# Side-chain substitutions in a minibinder against a Bacillota phosphoesterase

The site on this Bacillota phosphoesterase poses a mixed chemical problem. Nonpolar side chains lie among acidic and other polar groups on a largely helical surface, so a binder must cover the former without stranding the latter. The starting design is a helical minibinder of 86 residues. All structures and binding effects described here are computed, not measured.

Target sequence: MKIGVISDTHMPRRGKSLPPVLWEVFQEVDLILHAGDVVEAGVLLDLETIAPVEAVAGNMDSGELAFRLPRKKILHVGGKRIGLVHGDGSSSTTLGRAILAFAQDQPDCIVFGHSHQPFNQVMNGVLMFNPGSCTDPRREPRPSCGLLHVKEGEIRGEIIYFERA

Starting binder sequence: MNYEAYDAVKKRALKLFREYRKKMLRAEKSDFEKYYEEFARRNEELYIEAMGEAVGESEEYRRAVRELFEYLKNFFLGLYRSRLAQ

This is the structural model for those sequences.
């Protein structure tokens, strides 16, 4: 099972679209996770043309998006439990807030965003995974997205870097 | 507007779209027009059904359904043209 992972798309209403290379990277995914800061609802519809999408609200999401999207979610995929949260807040680090959001849940993997920094590391038996941003990499040299591979009782993350369009 | 009903319509529309997206991406050139015409016909049939179900809903609901189907129609047309250009 292959899962596309994207976050912090921050797309203005006009003049921007998801990077075309994303359609190749996610071509064979079974599910897409969006870790928040969608900003424009059309992003979710674009992704839904590829595969089913599960999303959470981030700190930049407002109006109907903020109303309809959960703040965190637990998904059951291929015998694994995946926590999905944006990781925003006023105390601690983004990583720390993501860990704390699922402190009582014992997930196999936590997917988060907010920092725009890709992260792919097992910590205390939990895969901590941030895909970075495909449209707004901030201080990262290149935009990114992610893939999660769920197979035979294992979950593995992969960060995919590409050129800015 | 009736978000539950709208989400059910969207799920049906996207299921049809994904079916034909896969067919178009995997198709030989001789089948591009066939899959485009099949999608266009089935998408229009689903749109007509959805708008029939929308008679008692708000104008906001009906507008959202129209915009959804127009978006998917235009998106698939773009995919078809992209395949023809290869």
């Amino acid at each position: 099972m292959k899962i596309g992972v994207i976050s912090d798309t921050h797309m203005p209403r006009r003049g921007k679209s998801l990077p075309p290379v994303l359609w190749e990277v996610f071509q064979e995914v079974d599910l897409i996770l969006h870790a928040g800061d969608v900003v424009e609802a059309g992003v979710l519809l674009d992704l839904e043309t590829i595969a089913p999408v599960e999303a959470v609200a981030g700190n930049m999401d407002s109006g109907e998006l903020a109303f309809r999207l959960p703040r965190k979610k637990i998904l059951h995929v291929g015998g694994k439990r995946i926590g999905l949260v944006h990781g925003d807040g006023s105390s601690s680090t983004t990583l720390g807030r993501a860990i704390l959001a699922f402190a009582q849940d014992q997930p196999d993997c936590i997917v988060f965003g907010h920092s725009h920094q890709p992260f792919n590391q097992v910590m205390n038996g939990v895969l901590m995974f941030n895909p970075g941003s495909c449209t707004d990499p901030r201080r990262e040299p290149r935009p990114s997205c992610g893939l999660l591979h769920v197979k035979e009782g294992e979950i593995r993350g992969e960060i995919i870097y590409f050129e800015r369009a | 507007m009736n978000y539950e009903a709208y989400d059910a319509v969207k799920k049906r529309a996207l299921k049809l779209f994904r079916e034909y997206r896969k067919k178009m991406l995997r198709a030989e050139k001789s089948d591009f027009e066939k899959y485009y015409e099949e999608f266009a016909r089935r998408n229009e049939e689903l749109y007509i059904e959805a708008m029939g179900e929308a008679v008692g809903e708000s104008e906001e609901y009906r507008r959202a359904v129209r915009e959804l189907f127009e978006y998917l129609k235009n998106f698939f047309l773009g995919l078809y043209r992209s395949r023809l250009a290869q």

The binder meets the target with helices 1 and 3. Each step makes substitutions in the reference, the best design so far, and is compared with it. The starting design is the first reference.

Step 1. Y3W + F75Q makes the design more likely to bind, by the model. In helix 1, W3 keeps the tyrosine's packing against target E64 and R68 and adds a hydrogen bond to E64, as suits a broad ring with an NH donor. In helix 3, Q75 gives up the phenylalanine's contact with target W23 and finds no steady partner. The new bond may explain the gain, although neither substitution is tested alone. Both enter the reference.

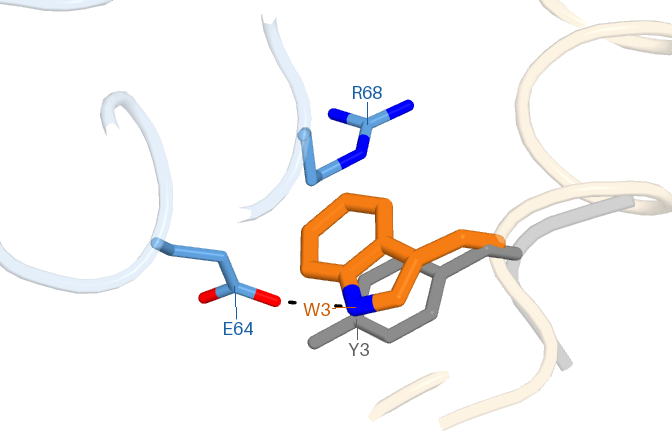
Y3W beside target E64 and R68, with the old side chain in gray, the new one in orange and target residues in blue. Dashes in these pictures mark polar contacts in a single prediction; only those that persist from model to model count as bonds in the text.

Step 2. The predicted effect of W3F + D7P + F17I is negative. F3 loses the tryptophan's contacts with target E64 and R68, and P7 loses the aspartate's salt bridge to R68, while I17 still rests on target T49. The start of helix 1 thus appears to lose its hold, and proline may also distort it. The reference stands.

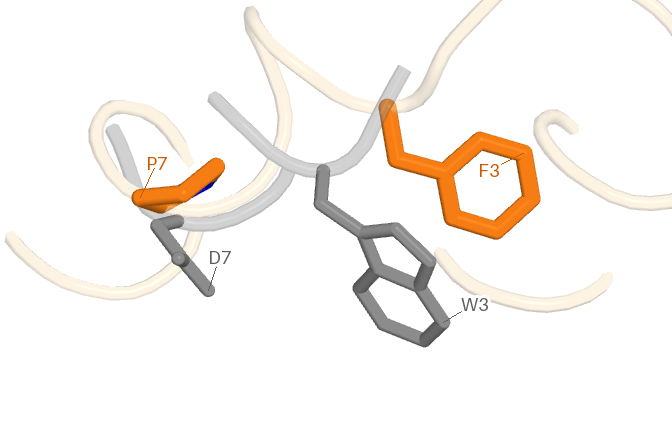
W3F and D7P, with the old binder laid onto the new pose and no target residue near enough to be drawn.

Step 3. With R18W + Y71R + L72Y, the predicted effect is positive. In helix 1, W18 retains the arginine's hydrogen bond to the backbone of target E48 and adds one to that of T49, lying against T49, A51 and P52 but no longer I50. In helix 3, Y71 is hydrogen-bonded to target D46, whereas R71 forms salt bridges with E40 and D46, bonds to the G42 backbone and still covers L45. Y72 packs against target L45 and T49, where leucine only grazes T49, and binder Q75 now reaches D46 and T49. Better matching of both charge and shape is a plausible cause, and all three substitutions are carried forward.

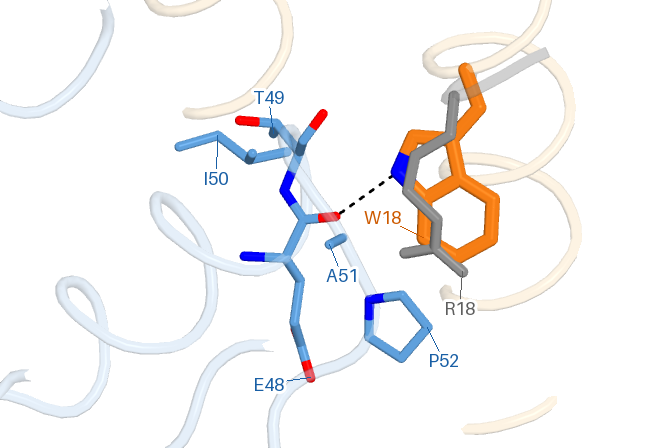
R18W beside target E48, T49, I50, A51 and P52.

Step 4. R71Y + Q75T leaves the design much less likely to bind, by the model. The restored tyrosine hydrogen-bonds to target D46 and touches L45, but the salt bridges and the bond to G42 disappear. The shorter T75 keeps T49 while losing target W23 and D46. Removing a positive charge from this acidic patch probably contributes, and neither substitution is kept.

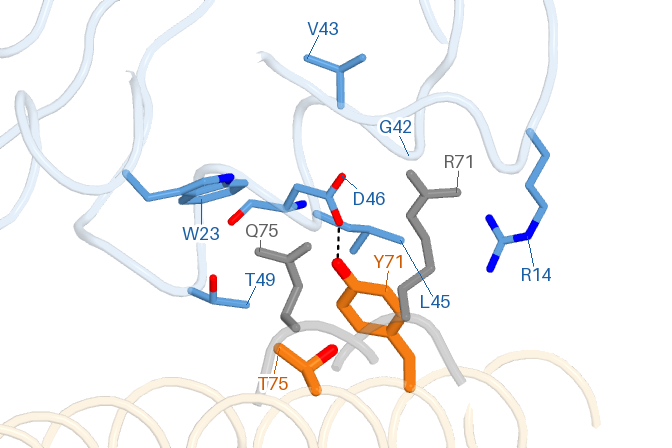
R71Y and Q75T among target W23, G42, V43, L45, D46 and T49.

Step 5. R71K alone has a strongly negative predicted effect. Lysine preserves the salt bridge to target D46 and the packing on G42 and L45, but loses the bridge to E40 and the hydrogen bond to the G42 backbone. Positive charge therefore seems insufficient: arginine's wider guanidinium group can probably serve several acceptors at once. R71 stays in the reference.

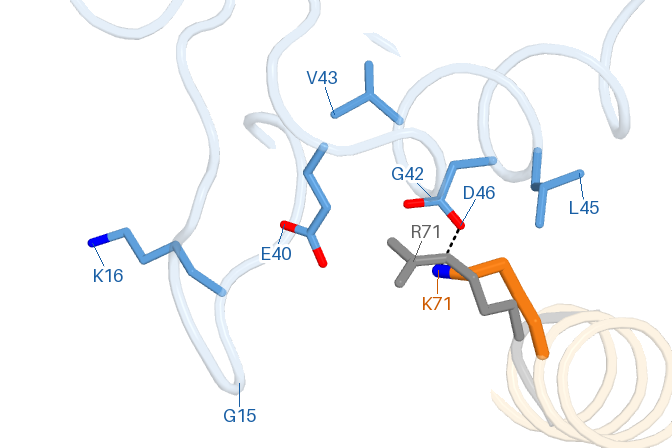
R71K among target E40, G42, V43, L45 and D46.

Step 6. For K10S + F17H + L25F, all in helix 1, the predicted effect is strongly negative. Serine, short and neutral, loses the lysine's packing and salt bridge with target E48. H17 and F25 keep their predecessors' contacts with target T49 and Q27, respectively. The lost charge pair is the most visible explanation, though it is not isolated. The reference is unchanged.

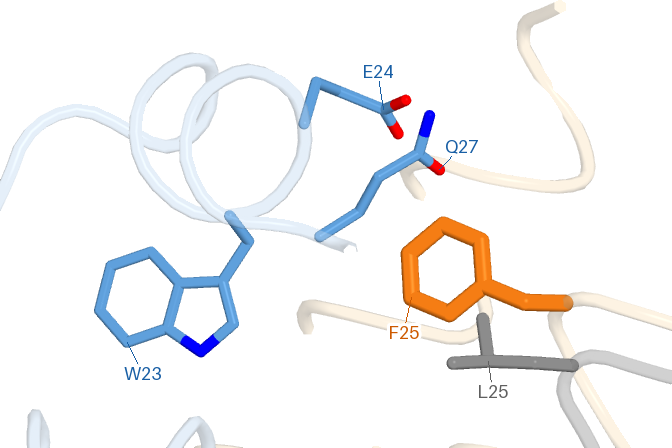
L25F beside target W23, E24 and Q27.

Step 7. By the model, L14K + F17S + R21Y is far less likely to bind. In the reference, L14 lies against target E48, F17 against T49 and R21 against I50, with R21 also bonding to the Q27 backbone. The variant cannot be placed reliably on the target, so its contacts offer no explanation. Replacing nonpolar side chains in the middle of helix 1 may contribute. The variant is dropped.

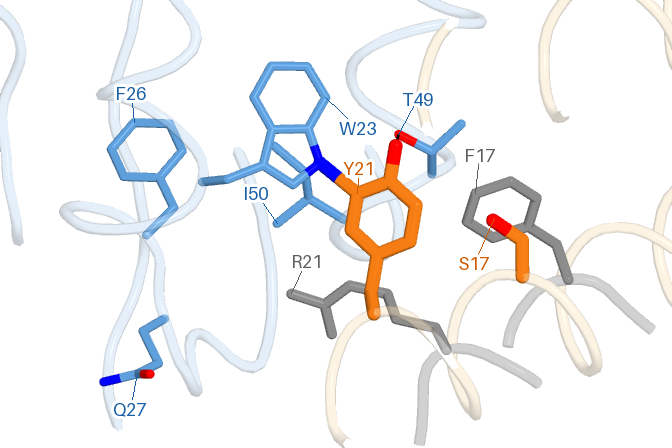
R21Y and F17S near target W23, F26, Q27, T49 and I50.

Step 8. Y6F + K10R + L14V is about as likely to bind as the reference, by the model. R10 maintains the salt bridge to target E48 and leans on L45, while V14 touches E48 as leucine does. F6 loses only the tyrosine's marginal contacts with target L45 and R68. Preserving charge and nonpolar character appears to be tolerated here, but with no gain the reference stays.

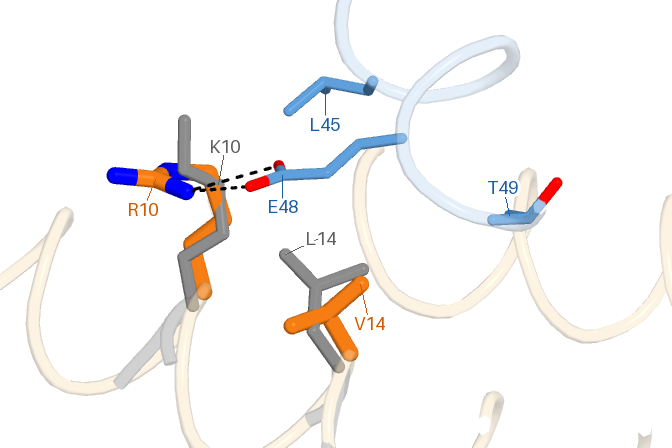
K10R and L14V beside target L45, E48 and T49.

Step 9. The predicted effect of L68M is positive. Both side chains pack from helix 3 against target L45. Elsewhere, binder W3 gains contact with target F67, and binder K10 moves near the like charge of target R68. The flexible, unbranched methionine may let the helices settle better, but the contacts do not clearly account for the gain. M68 joins the reference.

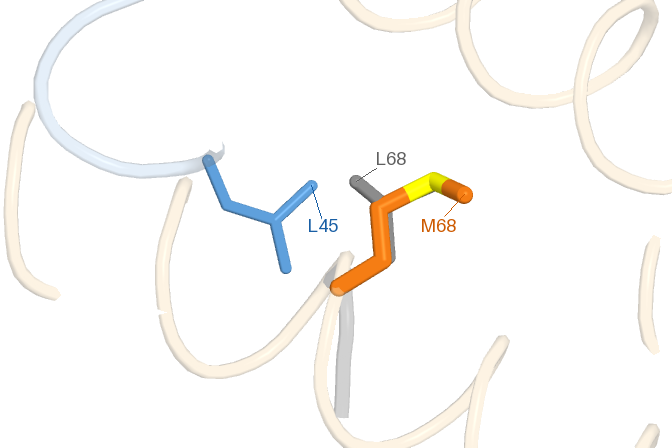
L68M beside target L45.

Step 10. D7Q + W18N + R21W has a large negative predicted effect. Neutral Q7 loses the salt bridge to target R68. N18 only brushes T49, giving up the tryptophan's bond to the E48 backbone and its cover of A51 and P52. W21 retains neither of the arginine's partners, target Q27 and I50. The losses run along helix 1 and cannot be apportioned. None of these substitutions is kept.

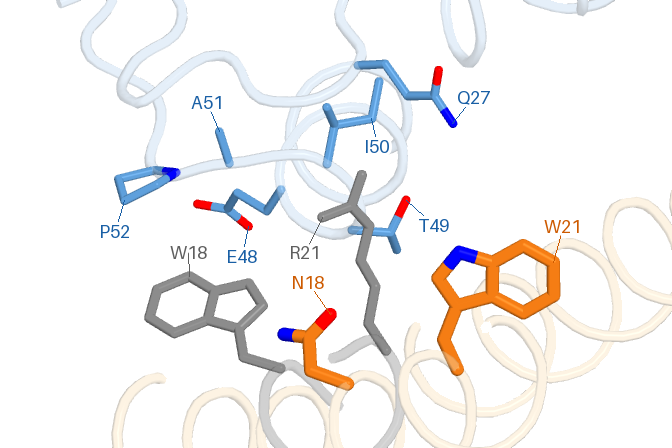
W18N and R21W near target Q27, E48, T49, I50, A51 and P52.

Step 11. After L14K + R71Q, the design is much less likely to bind, by the model. L14 in the reference packs against target E48 and T49, and R71 pairs with E40 and D46. No dependable binding geometry emerges for the variant, so its new contacts are unknown. Glutamine cannot form salt bridges, which fits the other replacements of R71, but K14 may also contribute. The reference stands.

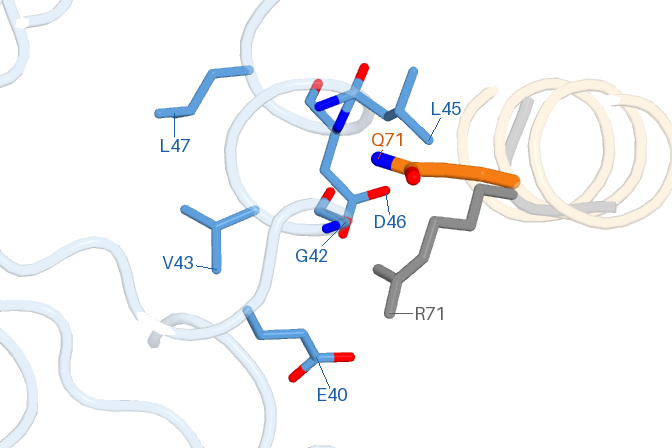
R71Q, with the variant laid onto the earlier design's pose, near target E40, G42, V43, L45, D46 and L47.

Step 12. Y6N + M68I + Y72H gives a strongly negative predicted effect. N6 loses contacts that are faint even with tyrosine, and I68 still touches target L45. The smaller H72 keeps T49 but leaves L45, and binder E60 comes near the like charge of target E64. Poorer cover of L45 by helix 3 is one possible cause, although binder K10 and E67 now touch it. The variant is set aside.

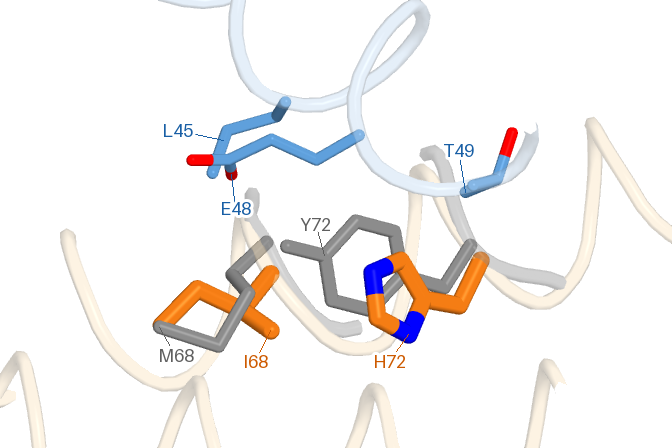
Y72H and M68I beside target L45, E48 and T49.

Step 13. The model makes D7H + R21Q + M68I far less likely to bind. H7 loses the salt bridge to target R68. Q21 merely skims T49 instead of holding the Q27 backbone and I50, while I68 remains on L45. Binder W18 also loses its bond to the target E48 backbone, suggesting that helix 1 shifts when its charged side chains are replaced. The reference is retained.

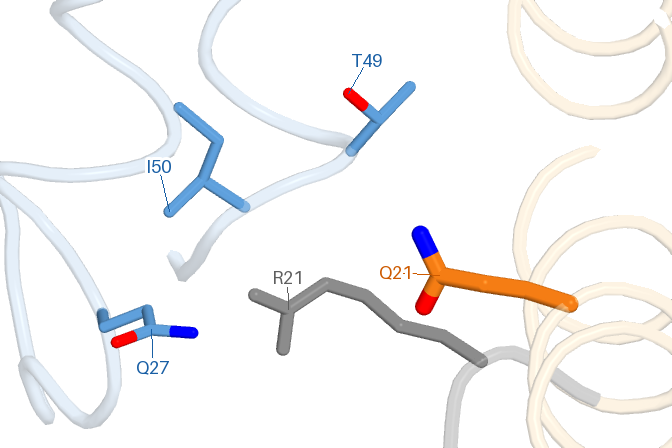
R21Q near target Q27, T49 and I50.

Step 14. The predicted effect of L14A + E67N is strongly negative. In helix 3, N67 removes a negative charge near target E40 but makes no steady contact. A14 keeps target E48 and loses T49, while binder K10 and W18 lose their salt bridge and backbone bond, respectively, with E48. Bulk at position 14 may help hold these neighbors in place, with valine apparently sufficient in step 8. Neither substitution is adopted.

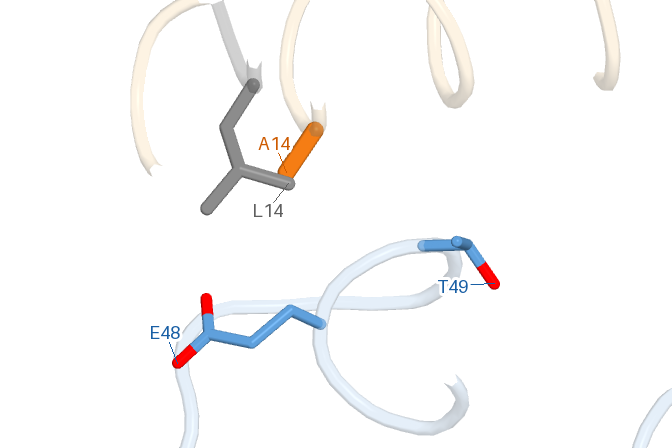
L14A beside target E48 and T49.

Step 15. With L25P + E67R + Q75E, binding is much less likely, by the model. P25 loses the leucine's contact with target Q27, and binder R21 loses its bond to the Q27 backbone. R67 removes the like charge near target E40 but forms no salt bridge. E75 keeps the glutamine's packing, yet loses its hydrogen bond to target T49 and sets a negative charge beside D46. Repulsion and helix distortion are both plausible causes. The reference is unchanged.

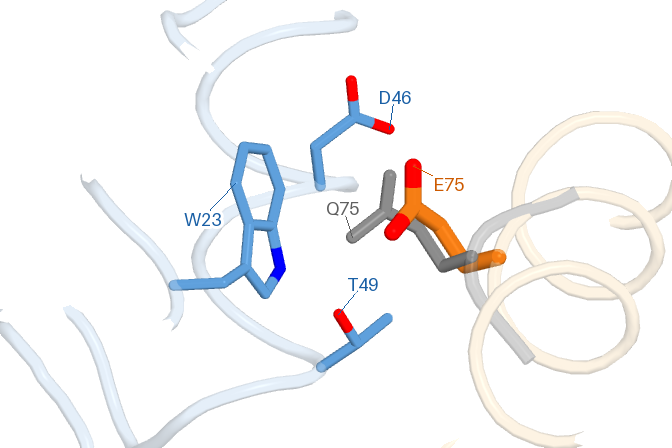
Q75E near target W23, D46 and T49.

The best design is the reference from step 9, carrying Y3W + R18W + L68M + Y71R + L72Y + F75Q. By the model, it is far more likely to bind than the starting design, and its interface is predicted with confidence.

Final binder sequence: MNWEAYDAVKKRALKLFWEYRKKMLRAEKSDFEKYYEEFARRNEELYIEAMGEAVGESEEYRRAVREMFERYKNQFLGLYRSRLAQ

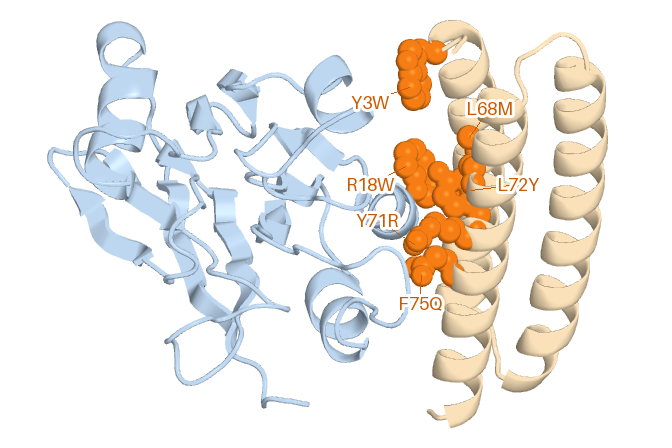
The final complex, with the target in pale blue, the binder in pale orange and side chains that differ from the start as orange spheres.

The predictions favor a binder that covers target L45 and T49 while pairing the surrounding charges. In helix 3, the clearest preferences are arginine at 71, spanning target E40, D46 and the G42 backbone, and methionine over leucine at 68, against L45. Tyrosine at 72 and neutral, polar glutamine at 75 complete this face, although their support comes from combined substitutions.

The same caveat applies throughout helix 1. There the predictions favor tryptophan at 3 against target E64, F67 and R68, an acid at 7 for R68, and lysine or arginine at 10 for E48. They also favor nonpolar bulk at 14 and 17 by target E48 and T49, tryptophan at 18 over A51 and P52, and arginine at 21 for the Q27 backbone and I50. They argue against replacing R71, even with lysine, and more tentatively against removing the charges at 7, 10 and 21, putting alanine or lysine at 14, placing an acid beside target D46, or introducing proline into helix 1.